# Fitting a nanobody to YoeB

A histidine flanked by lysine and arginine marks one side of a site on the bacterial toxin YoeB. Elsewhere the site offers tyrosines, leucines and a pair of aspartates.

Target sequence: MMEIKELRDDLKLYLKKHNLLKKYNKAKGLFENNPLHPSLNTEILEPKHRLIYSFRIDIQYRAIFLYIDDNEIEIIAITNHYK

Starting nanobody: EVQLVESGGGLVQPGGSLRLSCAASGFTFLYQGMSWVRQAPGKGLEWVAVIVGLLDVTDYVDSVKGRFTISRDNAKKSLYLQMNSLRAEDTAVYYCARGLRLYYGDDVEPYVRGQGTLVTVSS

This is the structural model for those sequences.
């Protein structure tokens, strides 16, 4: 029911560069089925009223997202969790 | 079609209480944030409170912390704002909002909002 908008080209390249495409596609599938799937560790970022969120791609990387419609989100950044 | 209808505003004395309601239709509260925003006479929109139901998260602008409580009832698809210890500076039109778009600084704009309900705090 939830849909992740097609990634910007720069984000696709980033995922490829860091060998994350397969892990991202797995996380995307889990998120679209259940945004609260435990392995995603979905979080809201501070300040909370901006309604910017993240979910885990792997132990080191997270996707940063926001809602653009009732059942649609856009990934706006990929970040290294340990940085 | 998403619709938001606010009610519960009125005239109240300083120190009084009001409970605002927002009837929502046309969407779900699965993961999205709902907010109350307000517009005082001659000012821009100010974010007041946010609730994200699936994450059980709430937050408030500092000026209302301890006095206002945001809540929701998923069965009734309703959002509430309990306003206690009201002050003259709380006078504003209050809007229920789904989502918020932030500009640089403190400016806000709801993606979807209702028509608003007027709260007047005056002797």
């Amino acid at each position: 029911m939830m849909e992740i908008k097609e990634l910007r080209d720069d984000l696709k390249l980033y995922l490829k560069k860091h060998n994350l495409l397969k892990k991202y596609n797995k996380a995307k599938g889990l998120f679209e089925n259940n945004p609260l799937h435990p392995s995603l560790n979905t979080e809201i970022l501070e300040p909370k009223h901006r309604l910017i969120y993240s979910f885990r791609i792997d132990i080191q990387y997270r996707a940063i997202f926001l809602y653009i419609d009732d059942n649609e989100i856009e990934i706006i950044a990929i970040t290294n969790h340990y940085k | 079609e998403v619709q938001l209808v606010e009610s519960g505003g009125g005239l109240v004395q300083p120190g009084g209480s009001l409970r605002l309601s927002c009837a929502a239709s046309g969407f779900t509260f699965l993961y999205q944030g709902m907010s109350w925003v307000r517009q005082a006479p001659g000012k821009g929109l100010e974010w007041v409170a946010v609730i994200v139901g699936l994450l059980d998260v709430t937050d408030y602008v500092d000026s209302v912390k301890g006095r206002f409580t945001i809540s929701r009832d998923n069965a009734k698809k309703s959002l509430y704002l309990q306003m206690n210890s009201l002050r003259a500076e709380d006078t504003a039109v209050y809007y229920c909002a789904r989502g918020l778009r932030l500009y640089y600084g403190d400016d806000v704009e709801p993606y979807v909002r209702g028509q608003g309900t007027l709260v007047t705090v005056s002797s």

All structures and outcomes here are computed predictions, untested by experiment. Numbering runs sequentially along each chain, without an antibody scheme. Each round changes the reference, the best binder so far, and changes carry forward only when they improve on it.

## Round 1: Gly33 to Met, Asp59 to Glu

Gly33 in CDR1 grazes target Leu51 and Tyr53. Asp59 in CDR2 meets target Lys48, near the like-charged Glu46. How do these changes rate for binding?

Result: Harmful, the prediction suggests. No reliable pose emerges, possibly because methionine needs more room than position 33 offers.

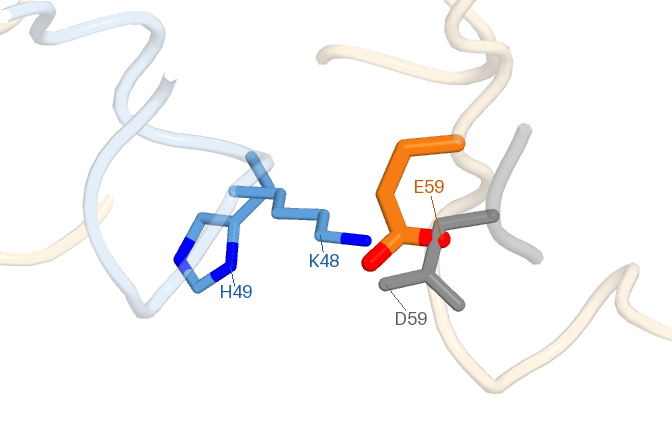
Asp59 to Glu near target Lys48 and His49, with the old side chain gray, the new orange and target residues blue. Only one of the repeated predictions is pictured each time, with dashes for its possible hydrogen bonds; only those that persist from model to model count as bonds in the text.

## Round 2: Val50 to Ser, Leu55 to Met, Thr58 to Tyr

In CDR2, Val50 rests against target His49 and Leu55 against target Tyr53, while Thr58 skims target Lys48. Would these changes mature affinity?

Result: No, predicted affinity erodes. The binder cannot be placed confidently, so contacts offer no explanation.

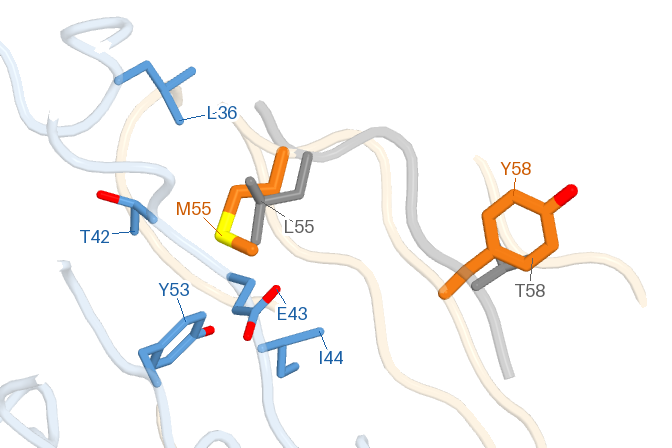
Leu55 to Met and Thr58 to Tyr, with target Ile44 and Tyr53.

## Round 3: Gln32 to Leu, Leu54 to Phe

Gln32 in CDR1 touches target Tyr67 and Asp70, hydrogen-bonding to Asp70 and the backbone of Asp69 and Asp70. Leu54 in CDR2 meets target Leu36. Does this pair weaken binding?

Result: It is predicted to strengthen it, in fact, and this becomes the reference. Leu32 keeps the packing without the hydrogen bonds, and Phe54 stays against Leu36. Binder Val52, Leu55 and Leu100 gain contacts with target Tyr53, Glu43 and Asp69, respectively. Nonpolar packing may explain the gain, though neither change is isolated.

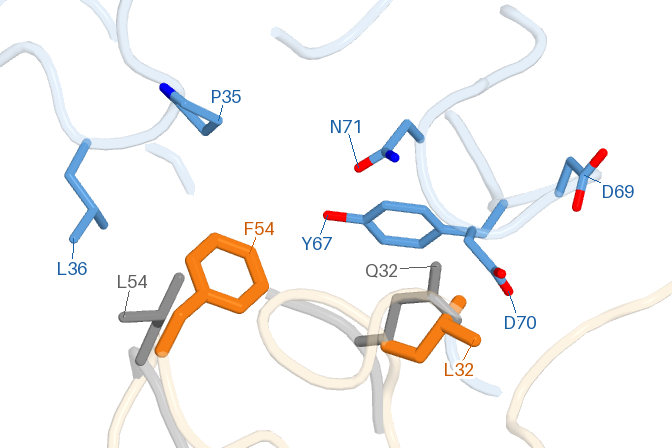
Gln32 to Leu and Leu54 to Phe, with target Leu36, Tyr67 and Asp70.

## Round 4: Phe27 to Lys, Leu32 to His, Leu100 to Phe

Phe27 in CDR1 contacts target Asp70, Leu32 contacts Tyr67 and Asp70, and Leu100 in CDR3 contacts Tyr67 and Asp69. How would you rate this set?

Result: Most likely harmful to modelled binding. Lys27 and His32 hydrogen-bond with Asp70, but binder Thr28 loses its backbone bond there, and Phe100 shifts to target Ile68. The new bonds apparently fail to compensate.

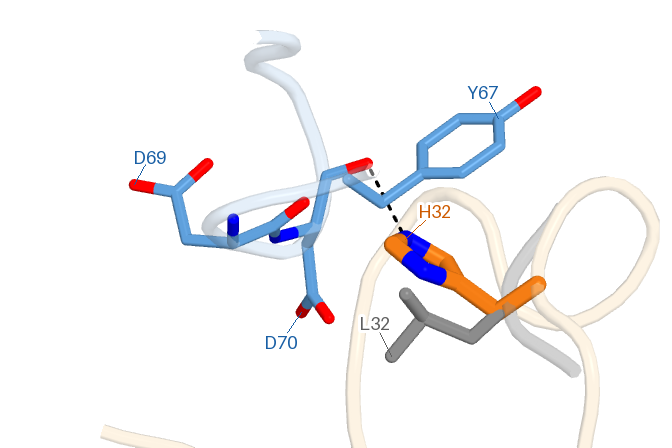
Leu32 to His beside target Tyr67, Asp69 and Asp70.

## Round 5: Val57 to Gly, Arg101 to Trp

Val57 in CDR2 lies against target Ile44 and Lys48, and Arg101 in CDR3 against target Leu66. Is this an affinity-maturing pair?

Result: No, computed affinity falls. Neither replacement keeps a steady contact, a loss that probably outweighs new packing by binder Val52 and Phe54.

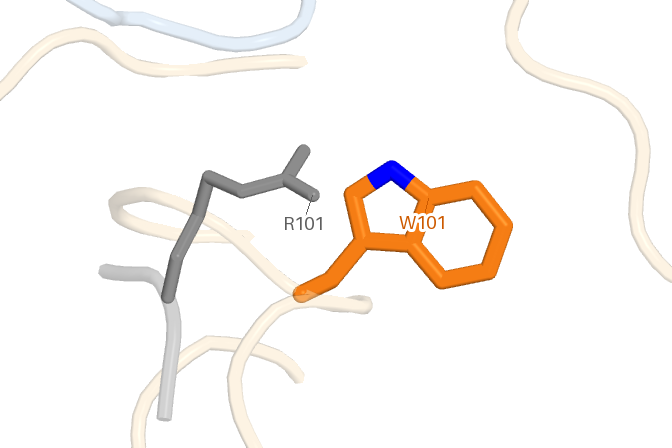
Arg101 to Trp, with the old binder laid onto the new pose.

## Round 6: Leu30 to Glu, Leu32 to Gln, Asp107 to Thr

Leu30 in CDR1 and Asp107 in CDR3 have no steady partners, whereas Leu32 touches target Tyr67 and Asp70. Might this make a weaker binder?

Result: Yes, a weaker one is predicted. Gln32 bonds to the Asp70 backbone but loses leucine's packing, a plausible cause since the other replacements remain unengaged.

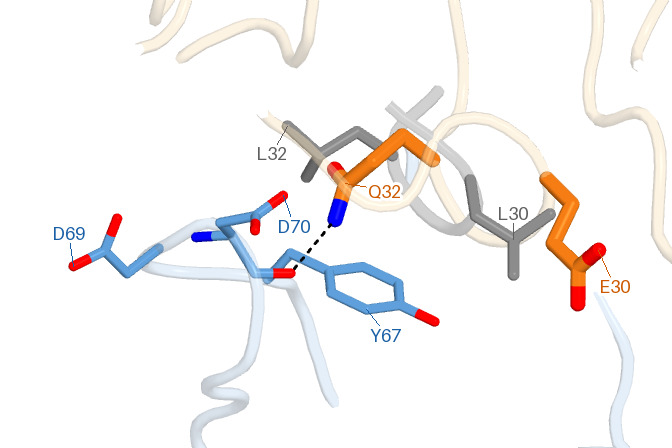
Leu32 to Gln and Leu30 to Glu, with target Tyr67 and Asp70.

## Round 7: Leu32 to Arg, Leu55 to Trp, Arg101 to Tyr

Leu32 meets target Tyr67 and Asp70, Leu55 spans target Thr42, Glu43 and Tyr53, and Arg101 touches target Leu66. How do these replacements rate?

Result: Very harmful, by prediction. No dependable pose forms. Crowding by arginine or tryptophan is possible, but the cause is unresolved.

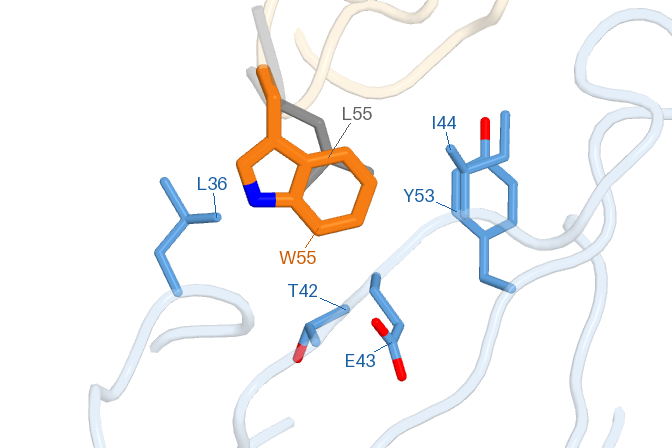
Leu55 to Trp near target Thr42, Glu43 and Tyr53.

## Round 8: Leu30 to Tyr, Leu102 to Val

Neither Leu30 nor CDR3's Leu102 steadily touches the target. Would changing them mature affinity?

Result: No, predicted affinity stays about flat, and the reference stands. Tyr30 only brushes target Leu36, and Val102 target Arg50, probably too lightly to matter.

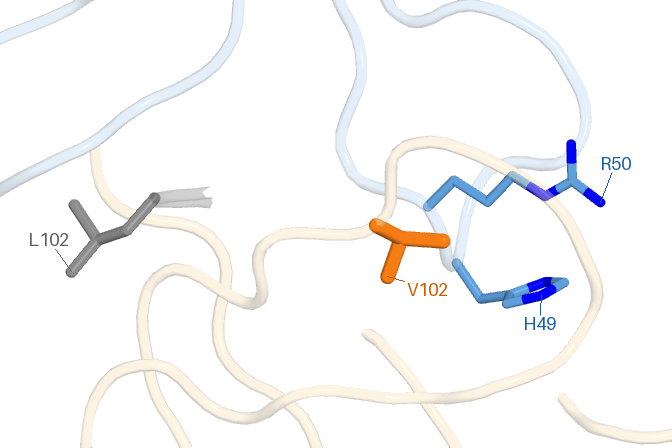
Leu102 to Val near target His49 and Arg50, with the old binder laid onto the new pose.

## Round 9: Phe54 to Tyr, Arg101 to Met, Asp106 to Glu

Phe54 rests on target Leu36 and Arg101 on target Leu66, while Asp106 in CDR3 forms a salt bridge with target Arg50. Does binding weaken?

Result: It is predicted to be far stronger, and this becomes the reference. Tyr54 keeps Leu36 and adds packing and a hydrogen bond with target Tyr67. Met101 grazes target His49, and Glu106 loses the bridge. Binder Leu100 now reaches Leu66, and binder Tyr103 bonds to the His49 backbone. The added hydroxyl plausibly helps, though CDR3's rearrangement may share the credit.

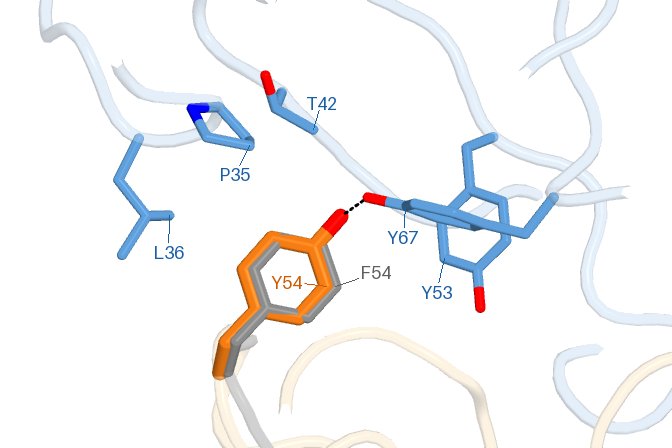
Phe54 to Tyr among target Leu36, Tyr53 and Tyr67.

## Round 10: Leu32 to Asn, Arg98 to Asn, Tyr103 to Thr

Leu32 contacts target Tyr67, Asp69 and Asp70. In CDR3, Arg98 forms a salt bridge with Asp69, and Tyr103 lies against target His49 and Arg50. What rating do these changes earn?

Result: Harmful to predicted binding. None of the replacements holds a steady contact, suggesting that these small polar groups cannot supply the lost packing, charge and reach.

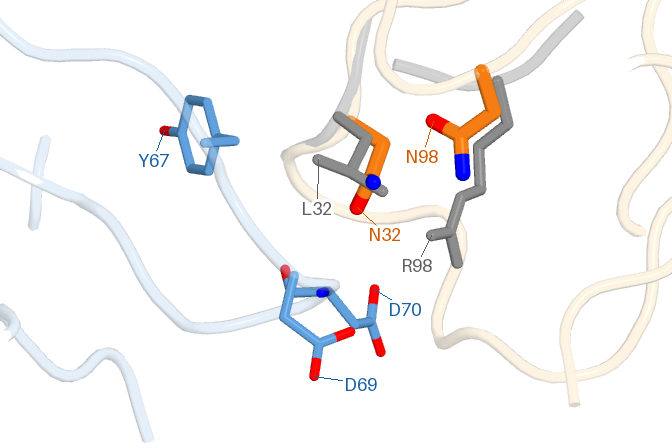
Leu32 to Asn and Arg98 to Asn, with target Tyr67, Asp69 and Asp70.

## Round 11: Gly33 to Phe, Gly99 to Leu

Gly33 and CDR3's Gly99 both skim target Leu51, and Gly33 also skims target Tyr53. Would adding side chains mature affinity?

Result: No, expected affinity drops sharply. No convincing pose remains. The glycines may leave room for the target or permit backbone shapes that other residues resist.

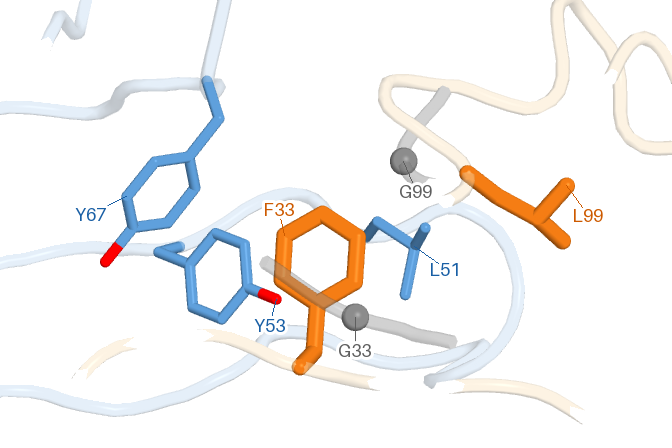
Gly33 to Phe and Gly99 to Leu, with target Leu51, Tyr53 and Tyr67.

## Round 12: Tyr54 to Trp, Asp59 to Trp

Tyr54 touches target Leu36 and hydrogen-bonds to Tyr67, while Asp59 meets target Lys48. Do tryptophans make a weaker binder?

Result: Yes, far weaker in the prediction. Trp54 spreads onto target Pro35, Thr42 and Tyr53, and Trp59 adds target His49. However, the Tyr67 bond disappears and binder Tyr31 and Leu32 lose contacts, so the bulk may displace CDR1.

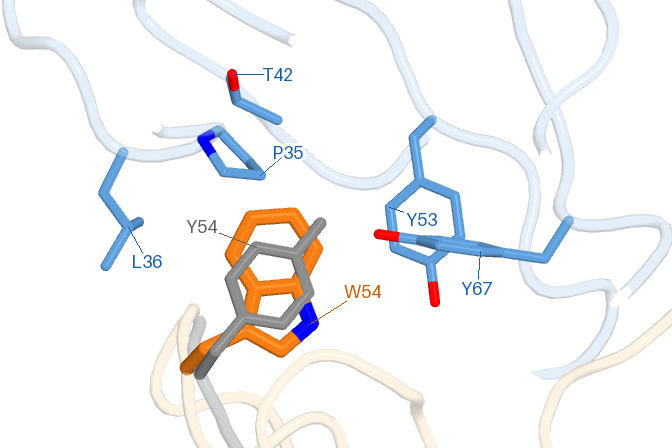
Tyr54 to Trp among target Pro35, Leu36 and Tyr67.

## Round 13: Gly33 to Asp, Val50 to Leu, Asp59 to Ile

Gly33 sits by target Leu51 and Tyr53, Val50 against target His49, and Asp59 against target Lys48, near Glu46. How does this combination rate?

Result: Severely harmful, as modelled. The pose becomes uncertain, as in the other variants replacing Gly33. That suggests tight space, although Gly33 never changes alone.

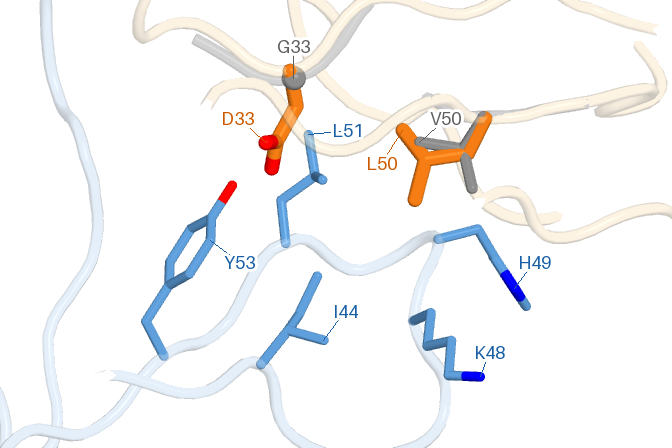
Gly33 to Asp and Val50 to Leu, laid onto the earlier pose near target His49, Leu51 and Tyr53.

## Round 14: Leu32 to Gln, Tyr54 to Phe

Leu32 and Tyr54 both lean on target Tyr67, with Tyr54 also hydrogen-bonding to it. Would restoring these earlier residues mature affinity?

Result: No, computed affinity declines. Gln32 bonds to the backbone of target Asp69 and Asp70, and Phe54 touches target Leu36 and Tyr53. Both lose Tyr67, as does binder Tyr31, which likely explains the decline.

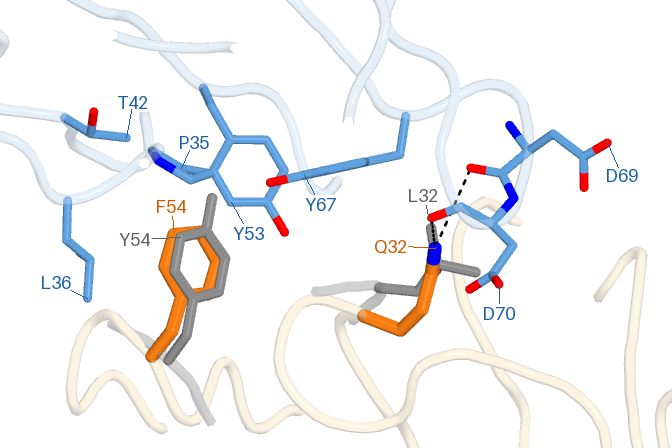
Tyr54 to Phe and Leu32 to Gln, with target Leu36, Tyr67 and Asp70.

## Round 15: Tyr54 to Leu, Leu55 to Phe, Val108 to Ile

Tyr54 links target Leu36 and Tyr67, Leu55 meets target Tyr53, and Val108 in CDR3 has no steady partner. Is the changed binder weaker?

Result: Yes, it is predicted to be much weaker. Leu54 retains only Leu36, Phe55 adds target Leu36, Thr42 and Ile44, and Ile108 stays unengaged. Wider packing seemingly cannot replace the hold on Tyr67.

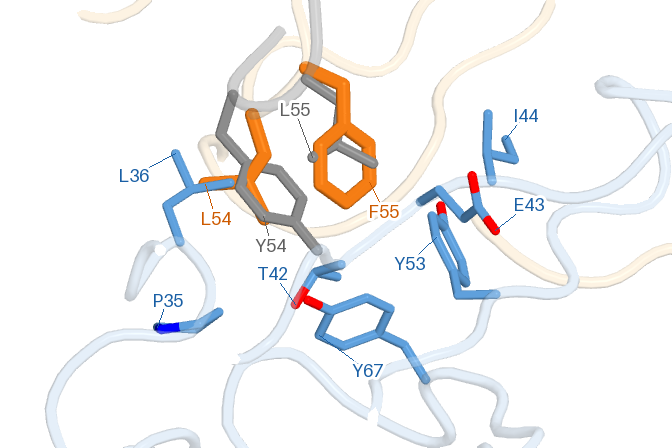
Leu55 to Phe and Tyr54 to Leu, with target Leu36, Tyr53 and Tyr67.

## Round 16: Gly53 to Pro, Tyr54 to Ala

Binder Gly53 makes no steady contact, while neighboring Tyr54 engages target Leu36 and Tyr67. How would you rate this pair?

Result: Harmful to expected binding. Pro53 finds no partner, Ala54 merely brushes Leu36, and binder Phe27 and Leu32 lose target Asp70. Removing the tyrosine probably costs, and proline may also constrain the loop.

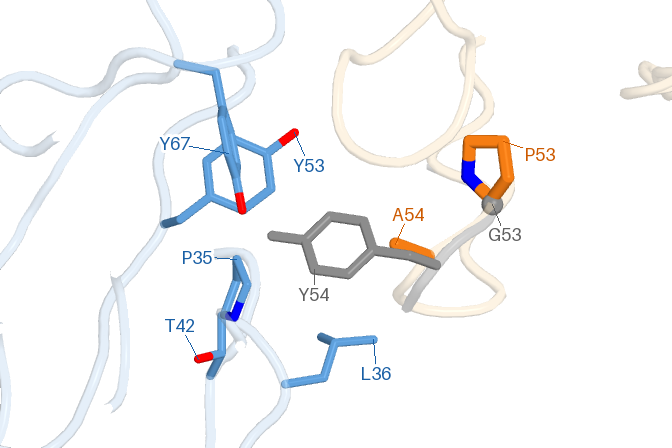
Tyr54 to Ala and Gly53 to Pro, with target Leu36 and Tyr67.

## Round 17: Gly99 to Gln, Leu100 to Ile

Gly99 grazes target Leu51, and Leu100 rests against target Leu66. Do these changes mature affinity?

Result: No, they erode predicted affinity. Gln99 settles against Leu51, but Ile100 leaves Leu66 and only skims target Arg50. Binder Tyr103 loses target His49 and Arg50, suggesting that CDR3 shifts.

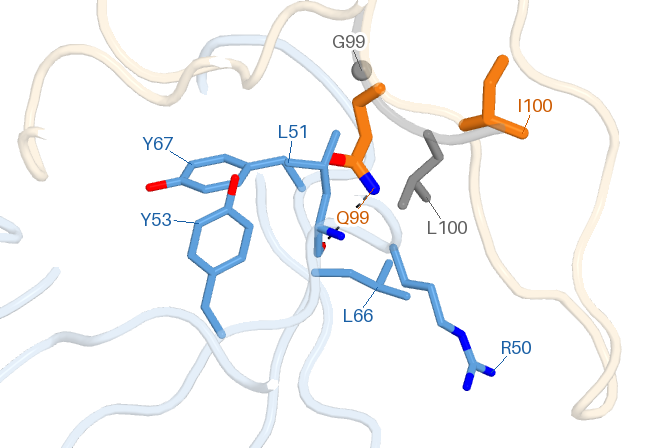
Leu100 to Ile and Gly99 to Gln, with target Arg50, Leu51 and Leu66.

## The overall best design

The round 9 design is predicted to bind far better than the start, with a confidently modelled interface. It carries Gln32 to Leu, Leu54 to Tyr (by way of Phe), Arg101 to Met and Asp106 to Glu.

Final sequence: EVQLVESGGGLVQPGGSLRLSCAASGFTFLYLGMSWVRQAPGKGLEWVAVIVGYLDVTDYVDSVKGRFTISRDNAKKSLYLQMNSLRAEDTAVYYCARGLMLYYGEDVEPYVRGQGTLVTVSS

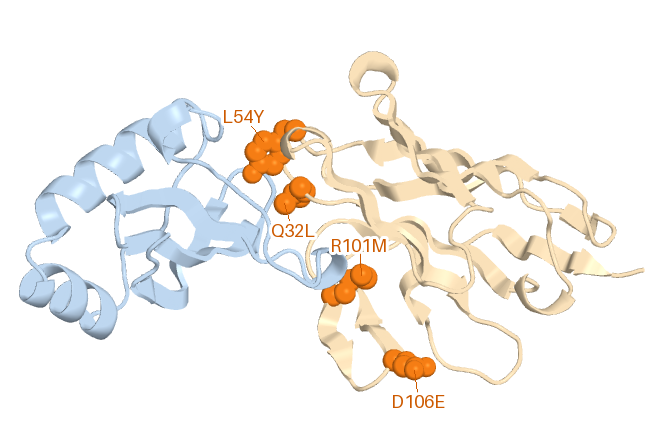
The final complex, with the target pale blue, the binder pale orange and changed side chains as orange spheres.

## What YoeB wants from a binder

The predictions favor surrounding target Tyr67 with binder Tyr31, a nonpolar leucine at 32 and a tyrosine at 54, which can both pack and hydrogen-bond. Medium-sized nonpolar residues at binder positions 50, 52, 55 and 57 cover target His49, Tyr53, Ile44 and Lys48. In CDR3, the favored design pairs positive Arg98 with target Asp69, Leu100 with target Leu66, and aromatic Tyr103 with target His49 and Arg50.

Because changes come in groups, individual preferences remain inferences. Still, the predictions discourage replacing binder Gly33 or Gly99, putting polar residues at 32 or aromatics at 55, and giving up Tyr54, even for a side chain that touches more of the target.